# Interface substitutions in a minibinder against a putative Fis-like DNA-binding protein

A glutamate stood out in the binding site on the putative Fis-like DNA-binding protein: its charged side chain bordered a largely hydrophobic patch, within reach of both interface helices of a 78-residue minibinder. All structures and binding changes described here were computational predictions, and none was measured in the laboratory.

Target sequence: MTTETLVSGTTPVSDNANLKQHLTTPTQEGQTLRDSVEKALHNYFAHLEGQPVTDVYNMVLCEVEAPLLETVMNHVKGNQTKASELLGLNRGTLRKKLKQYDLL

Starting binder sequence: SPPMSAEDRLLLGFRFYGLLRRSGLSEERQRRYYRLYQRLMRTGNPEAARRIAEFLERNPNDAEAVARAIDEVERELQ

In silico complex, binder last:
Amino acid sequence: MTTETLVSGTTPVSDNANLKQHLTTPTQEGQTLRDSVEKALHNYFAHLEGQPVTDVYNMVLCEVEAPLLETVMNHVKGNQTKASELLGLNRGTLRKKLKQYDLL
Amino acid sequence: SPPMSAEDRLLLGFRFYGLLRRSGLSEERQRRYYRLYQRLMRTGNPEAARRIAEFLERNPNDAEAVARAIDEVERELQ
Repeated sequence: MTTETLVSGTTPVSDNANLKQHLTTPTQEGQTLRDSVEKALHNYFAHLEGQPVTDVYNMVLCEVEAPLLETVMNHVKGNQTKASELLGLNRGTLRKKLKQYDLL
Repeated sequence: SPPMSAEDRLLLGFRFYGLLRRSGLSEERQRRYYRLYQRLMRTGNPEAARRIAEFLERNPNDAEAVARAIDEVERELQ
């Protein structure tokens, strides 16, 4: 009994996607934020060559938090109450982070 | 120069942060220079940020020379 299911999750578009990859961008770089962070961090660790490693949590977090906070503050035109609501942070936490990144 | 990939921009930031933490600069200067880096990346000037990172790598034990070089770059960007 051979069931010819509609190829679930596979469409002719899959074949077109392969052609696009071949013709437009032979190398895929950082397609998602997750991929970009993982690849950059993997590369960072691979090149440490005995250097002491500390504060990696903040190293990574700063690269995401700074543009996040700046973009939201621009969006709300500096209104910290609206920003705290959008970000899901209490007002005190937001102010502390804004000071950290010189966005006050 | 070719456009910097998202991965390469993140890697530059990681290196910049780490170089500042190991630089011997005061905490105040480290924060100031990291904020300058953020401004450079925001305004589309990653080449200036790369220049500063390379200077930091070459001059890890001369905090005052580094501070003068960074302040000069900051002035040039006004």

This glutamate, target Glu63, met Leu10 and Phe14 from binder helix 1 and Tyr34 and Tyr37 from helix 2. Each mutant was built from, and compared with, the best design so far, initially the starting sequence.

## Helix 1 packing and the target's C-terminal tail

L10P/R35W replaced binder Leu10, which rested against target Ser36, Val37 and Glu63, and Arg35, which formed a salt bridge with target Asp102. Following these substitutions, predicted binding was severely impaired, and the pair was dropped. The binder could not be placed reliably. Proline may have distorted helix 1, although its effect was not separated from that of tryptophan.

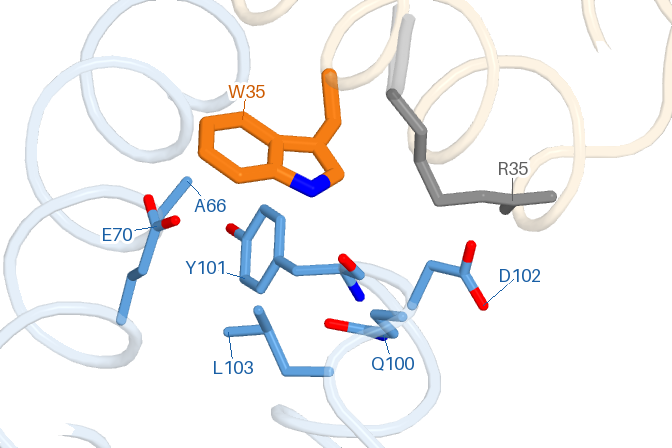
R35W, with the old side chain in gray, the new one in orange and target residues, including Tyr101 and Asp102, in blue. In every panel, a dashed line is a polar contact in that particular model; only those that persist from model to model count as bonds in the text.

R35H changed only the arginine paired with target Asp102. Had it been adopted, the target would have been held about equally tightly, according to the prediction; Arg35 stayed. Histidine lay against target Tyr101 and Asp102, suggesting that the salt bridge was replaceable.

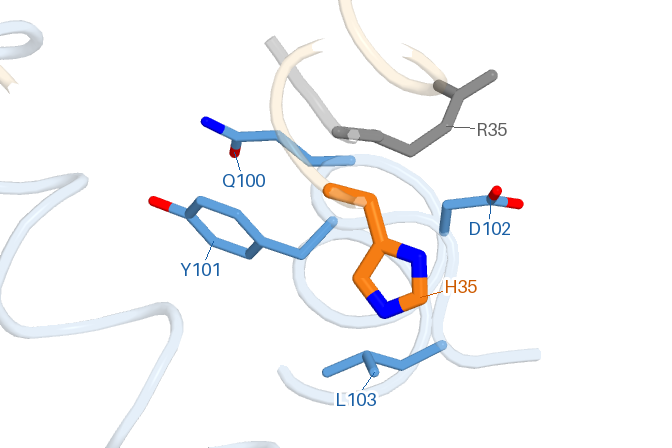
R35H beside target Gln100, Tyr101, Asp102 and Leu103.

L10F enlarged the binder residue touching target Ser36, Val37 and Glu63. This mutant registered a large regression in modelled binding and was discarded. No dependable binding mode emerged, possibly because a rigid ring did not fit the space that leucine had filled.

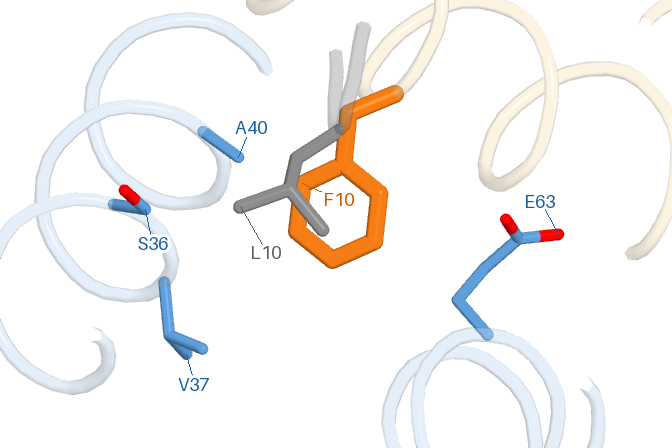
L10F beside target Ser36, Val37, Ala40 and Glu63.

## The surroundings of target Glu63 and Asp55

Y34V/Y37F replaced the binder tyrosines that hydrogen-bonded to target Glu63, of which Tyr34 also contacted target Cys62. The pair seemed highly unfavorable to predicted binding and was not kept. The arrangement of the complex became uncertain. Neither new side chain could donate a hydrogen bond, and valine also offered less packing surface.

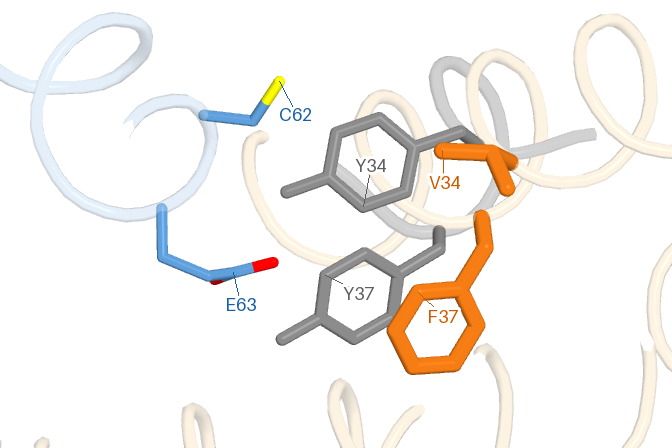
Y34V/Y37F beside target Cys62 and Glu63.

L10H/Y34R altered the leucine against target Ser36, Val37 and Glu63 and the tyrosine against target Cys62 and Glu63. After this change, computed binding fell sharply, and the original residues were retained. No trustworthy contacts could be assigned. Polar histidine may have suited leucine's site poorly, but either substitution could have been responsible.

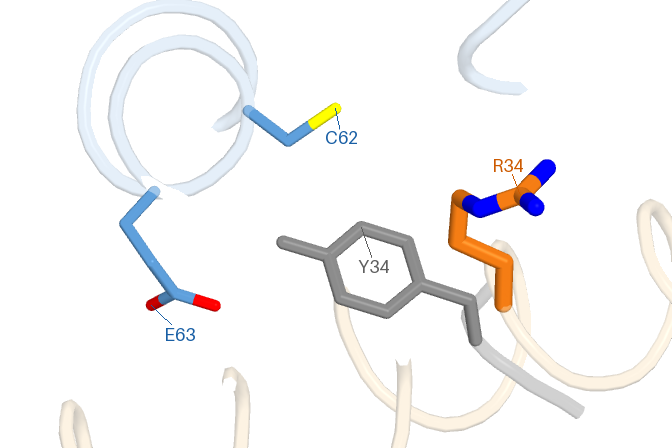
Y34R, laid onto the earlier design's pose, beside target Cys62 and Glu63.

R21A truncated the binder arginine that formed a salt bridge with target Asp55. With alanine, the target was expected to be held more weakly, so Arg21 stayed. The binder's position was poorly defined, consistent with the charge pair having helped to anchor helix 1.

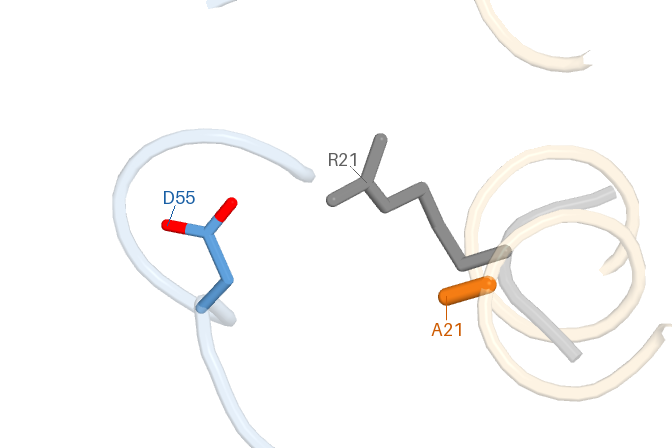
R21A beside target Asp55.

F14M/R15F changed binder Phe14, nestled among target Ala40, Leu41, Tyr44, Met59, Val60 and Glu63, and Arg15, which leaned on target Tyr44. The mutant was a predicted regression from the best design so far and was set aside. It gave no reliable complex. Flexible methionine may have filled the pocket less well, although R15F could also have contributed.

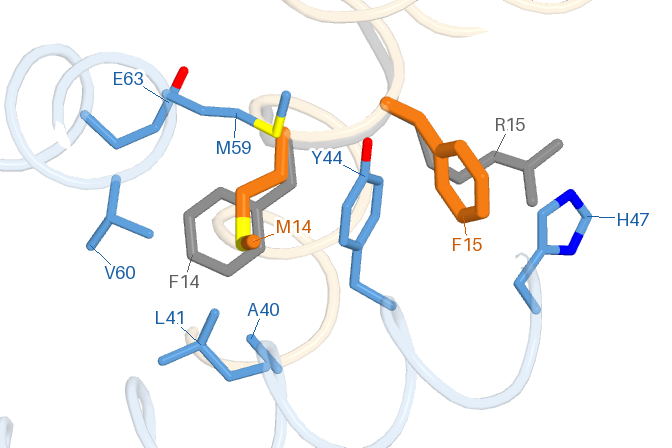
F14M/R15F among target residues including Leu41, Tyr44, His47 and Met59.

F14W put a larger ring into the same target pocket around Leu41 and Met59. It appeared unfavorable to modelled binding, and Phe14 was retained. Placement was again uncertain; the indole was plausibly too bulky for a site that already enclosed phenylalanine closely.

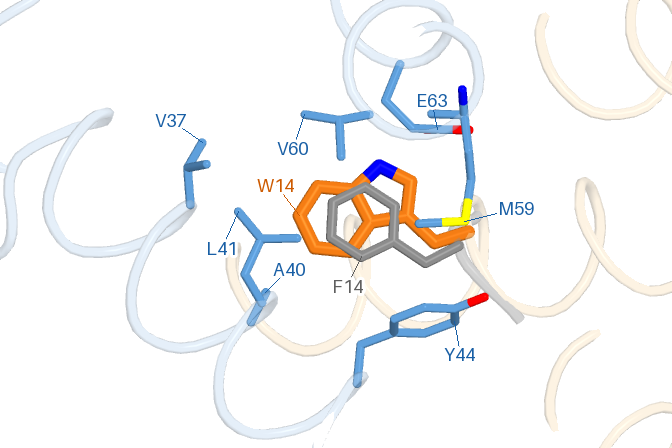
F14W among target residues including Ala40, Leu41, Tyr44 and Val60.

Y34H/Y37F again replaced the binder tyrosines facing target Cys62 and Glu63. Following these substitutions, predicted binding was essentially unchanged, and the starting design remained in use. His34 touched target Cys62, whereas Phe37 made no persistent contact. Binder Gln38 left target Ala66 to hydrogen-bond with Glu63, and binder Arg39 paired with target Asp102. Since Y34V/Y37F differed only at position 34, histidine evidently served better than valine, perhaps by preserving ring packing while Gln38 satisfied the glutamate.

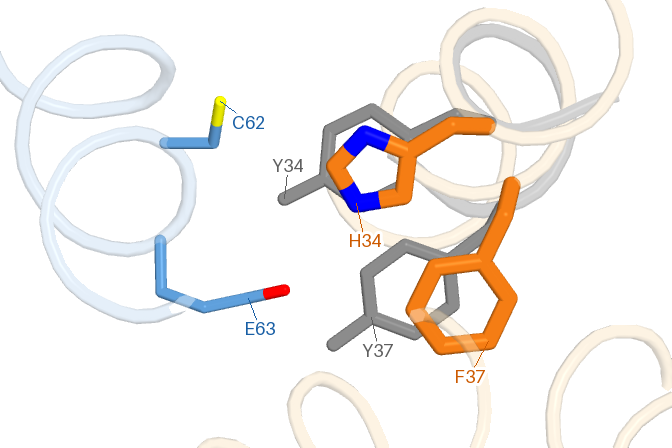
Y34H/Y37F beside target Cys62 and Glu63.

Y37K introduced a positive charge where tyrosine had packed against and hydrogen-bonded to target Glu63. With lysine, the target was predicted to be held more tightly, and this mutant became the best design so far. Lys37 formed a salt bridge with Glu63, probably complementing the carboxylate better than a neutral hydroxyl had.

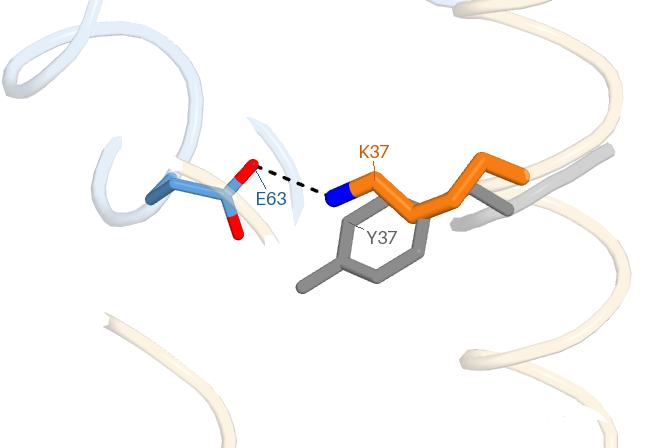
Y37K beside target Glu63.

## The ends of helix 1 and the region around target Gln100

L10S/R22K changed binder Leu10, now against target Ser36, Val37 and Ala40, and Arg22, which hydrogen-bonded to target Gln51. The pair marked a large regression in computed binding and was rejected. No well-defined complex resulted. Small, polar serine probably sacrificed hydrophobic packing, though the share due to R22K was unknown.

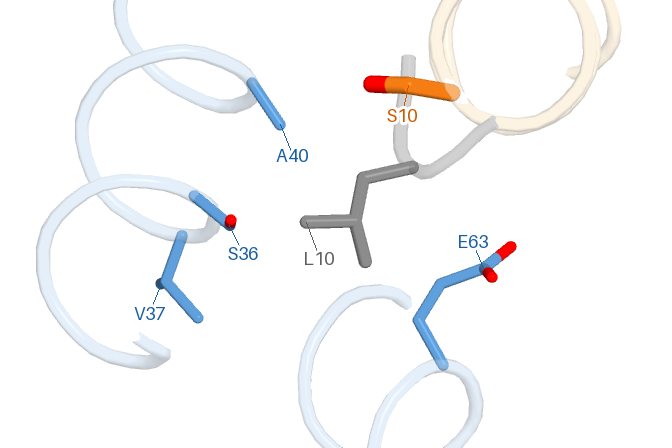
L10S beside target Ser36, Val37, Ala40 and Glu63.

E7T/R35N shortened binder Glu7, which lay against target Lys39 and Ala40, and Arg35, which touched target Asp102. Placed in the best design so far, the pair seemed favorable to predicted binding and was carried forward. Thr7 preserved the packing and added a hydrogen bond to target Gln31. Asn35 contacted target Tyr101 and hydrogen-bonded to Asp102 and the Gln100 backbone. Binder Arg31 also engaged that backbone and formed a salt bridge with Asp102. Shorter polar side chains may have allowed a closer fit, but this mutant alone could not apportion the gain.

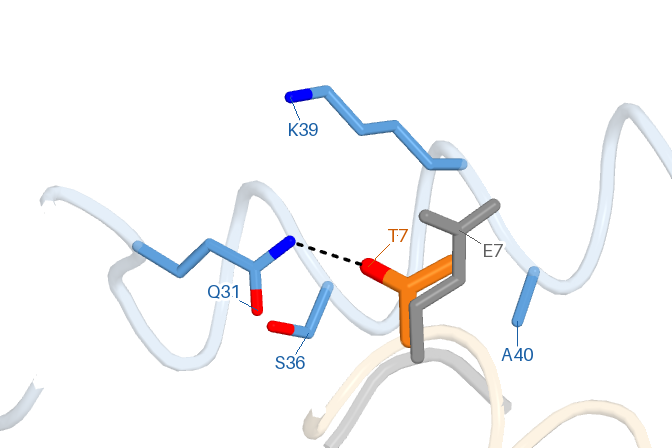
E7T beside target Gln31, Ser36, Lys39 and Ala40.

N35R restored arginine in place of the asparagine contacting target Gln100, Tyr101 and Asp102. Following the reversion, modelled binding was impaired, so Asn35 was kept. Arginine merely rested against Asp102, and binder Arg31 lost its target contacts. This isolated a contribution from asparagine, whose compact amide probably suited the target backbone better.

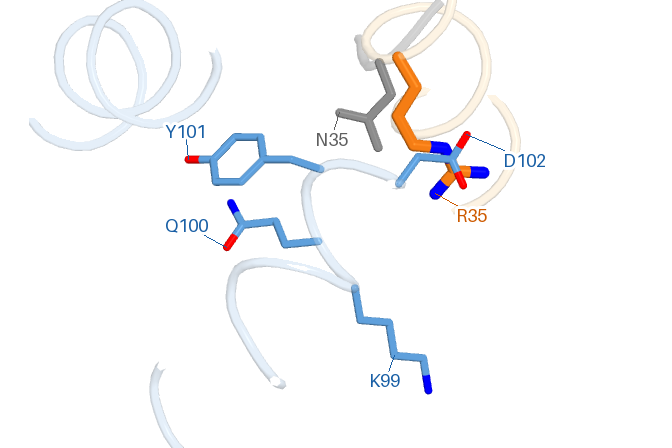
N35R beside target Lys99, Gln100, Tyr101 and Asp102.

R31Q neutralized the binder arginine that engaged target Gln100 and Asp102. On adopting glutamine, the binder was expected to hold the target more tightly, and the substitution was kept. Binder Gln31 packed against Gln100 without the earlier hydrogen bond or salt bridge, and binder Asn35 lost its hydrogen bond to Asp102. These contacts did not explain the improvement.

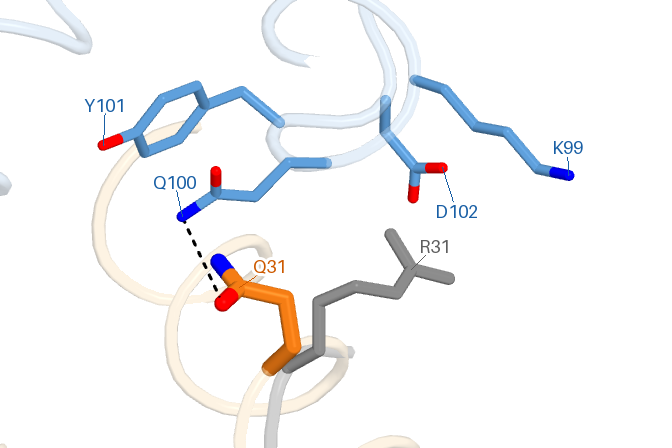
R31Q beside target Lys99, Gln100, Tyr101 and Asp102.

Q31E placed a negative charge on the binder residue resting against target Gln100. In predicted binding, it was a step back from the best design so far, and glutamine remained. Glutamate only grazed Gln100. Because the two side chains are similar in size, repulsion from target Asp102 or the cost of desolvating a charge was a plausible cause.

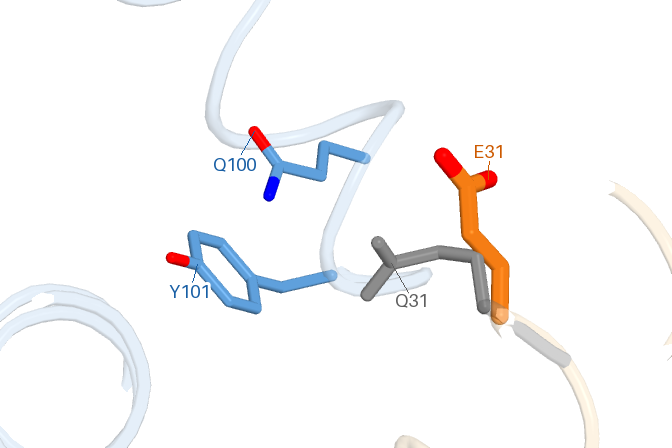
Q31E beside target Gln100 and Tyr101.

## The target surface from Asp55 to Glu70

R21K exchanged the arginine paired with target Asp55 for another positive residue. The exchange appeared unfavorable to computed binding and was not adopted. Lysine made no lasting target contact. Together with R21A, this suggested that the position needed arginine's reach or its broad guanidinium group as well as its charge.

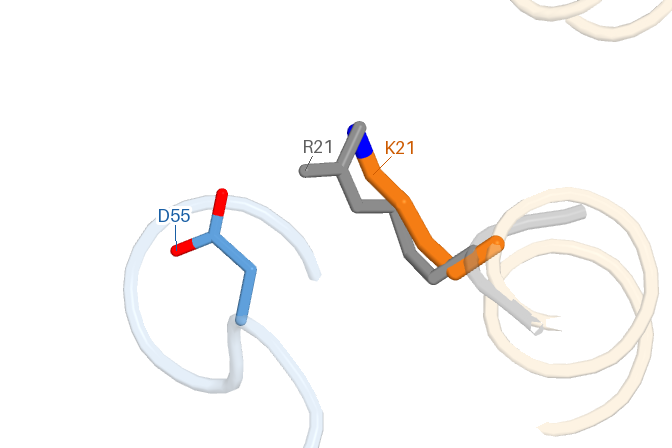
R21K beside target Asp55.

Y17W/R42N changed binder Tyr17, which lay against target Asp55, Asn58 and Met59, and Arg42, which formed a salt bridge with target Glu70. Following these substitutions, predicted binding was greatly impaired, and both were discarded. Trp17 touched target Asn58, Met59 and Cys62, while Asn42 made only a hydrogen bond to Glu70. Binder Arg15 lost a hydrogen bond to target Asn43, although binder Tyr34 and Asn35 gained contacts. The larger ring, the missing salt bridge or both may have caused the decline.

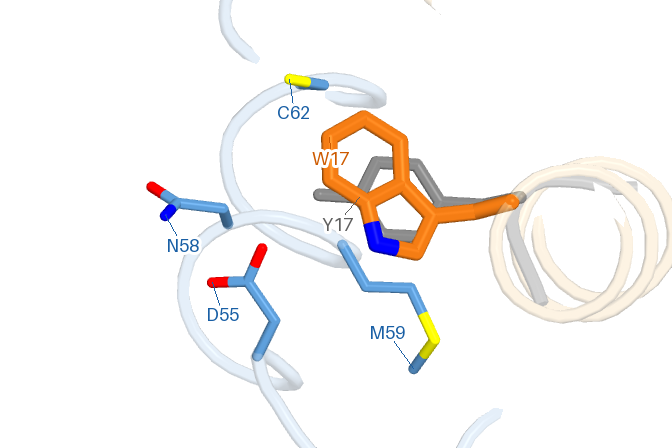
Y17W beside target Asp55, Asn58, Met59 and Cys62.

Y34H replaced a tyrosine that by now packed against target Cys62 and Tyr101 and hydrogen-bonded to the Glu63 side chain and the backbone of Cys62 and Glu63. Had histidine been adopted, the modelled hold on the target would have weakened, so Tyr34 stayed. His34 kept the packing but lost the hydrogen bonds, and a new bond from binder Gln38 to Glu63 apparently did not compensate. Histidine's earlier tolerance alongside Y37F may have reflected a design in which Tyr34 was less extensively engaged.

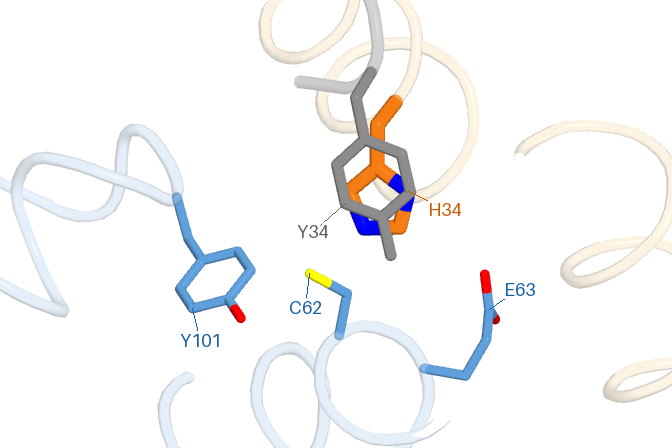
Y34H beside target Cys62, Glu63 and Tyr101.

Q38F introduced an aromatic ring where binder glutamine touched target Ala66. The mutant registered a predicted regression and was not retained. Phe38 spread across target Ala66, Pro67 and Glu70, and binder Tyr34 gained packing against Glu63. The broader contact did not account for the loss, though a nonpolar ring may have been a poor neighbor for charged Glu70.

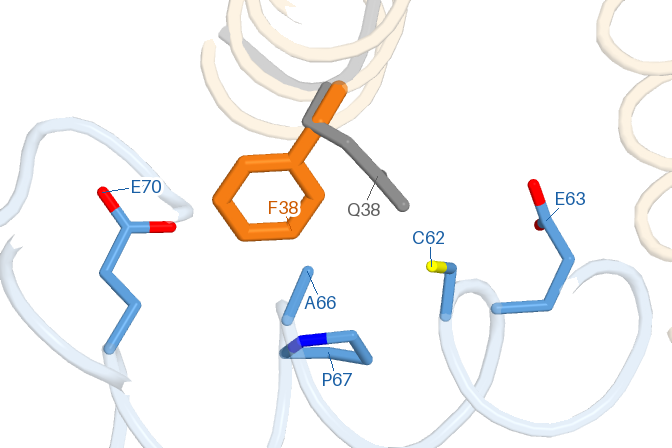
Q38F beside target residues including Ala66, Pro67 and Glu70.

## The interface as a whole

The best design overall carried E7T/R31Q/R35N/Y37K. It was predicted to bind far better than the starting design, with a confidently modelled interface.

Final binder sequence: SPPMSATDRLLLGFRFYGLLRRSGLSEERQQRYYNLKQRLMRTGNPEAARRIAEFLERNPNDAEAVARAIDEVERELQ

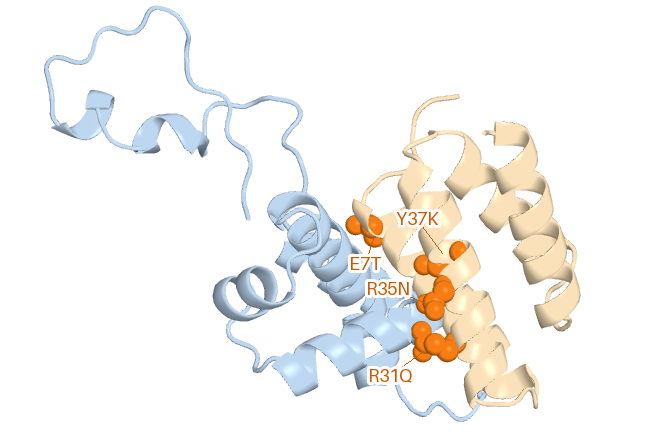
The final complex, with the target in pale blue, the binder in pale orange and the E7T/R31Q/R35N/Y37K side chains as orange spheres.

On binder helix 1, the predictions favored closely fitting hydrophobic residues: leucine at position 10 against target Val37, and phenylalanine at 14 in the pocket around target Leu41 and Met59. Arginine at 21 was the preferred partner for target Asp55.

On helix 2, they favored tyrosine at 34 and lysine at 37 to satisfy target Glu63, and neutral amides at 31, 35 and 38, facing target Gln100, Tyr101 and Ala66. Binder Thr7, Tyr17 and Arg42 also belonged to the favored interface, but their individual contributions were not isolated.

The predictions disfavored bulkier aromatic residues at binder positions 10, 14 and 38, shorter side chains at 21 and 34, and a negative charge at 31. Salt bridges appeared valuable at target Asp55 and Glu63 but dispensable at Asp102, near which uncharged polar side chains were preferred.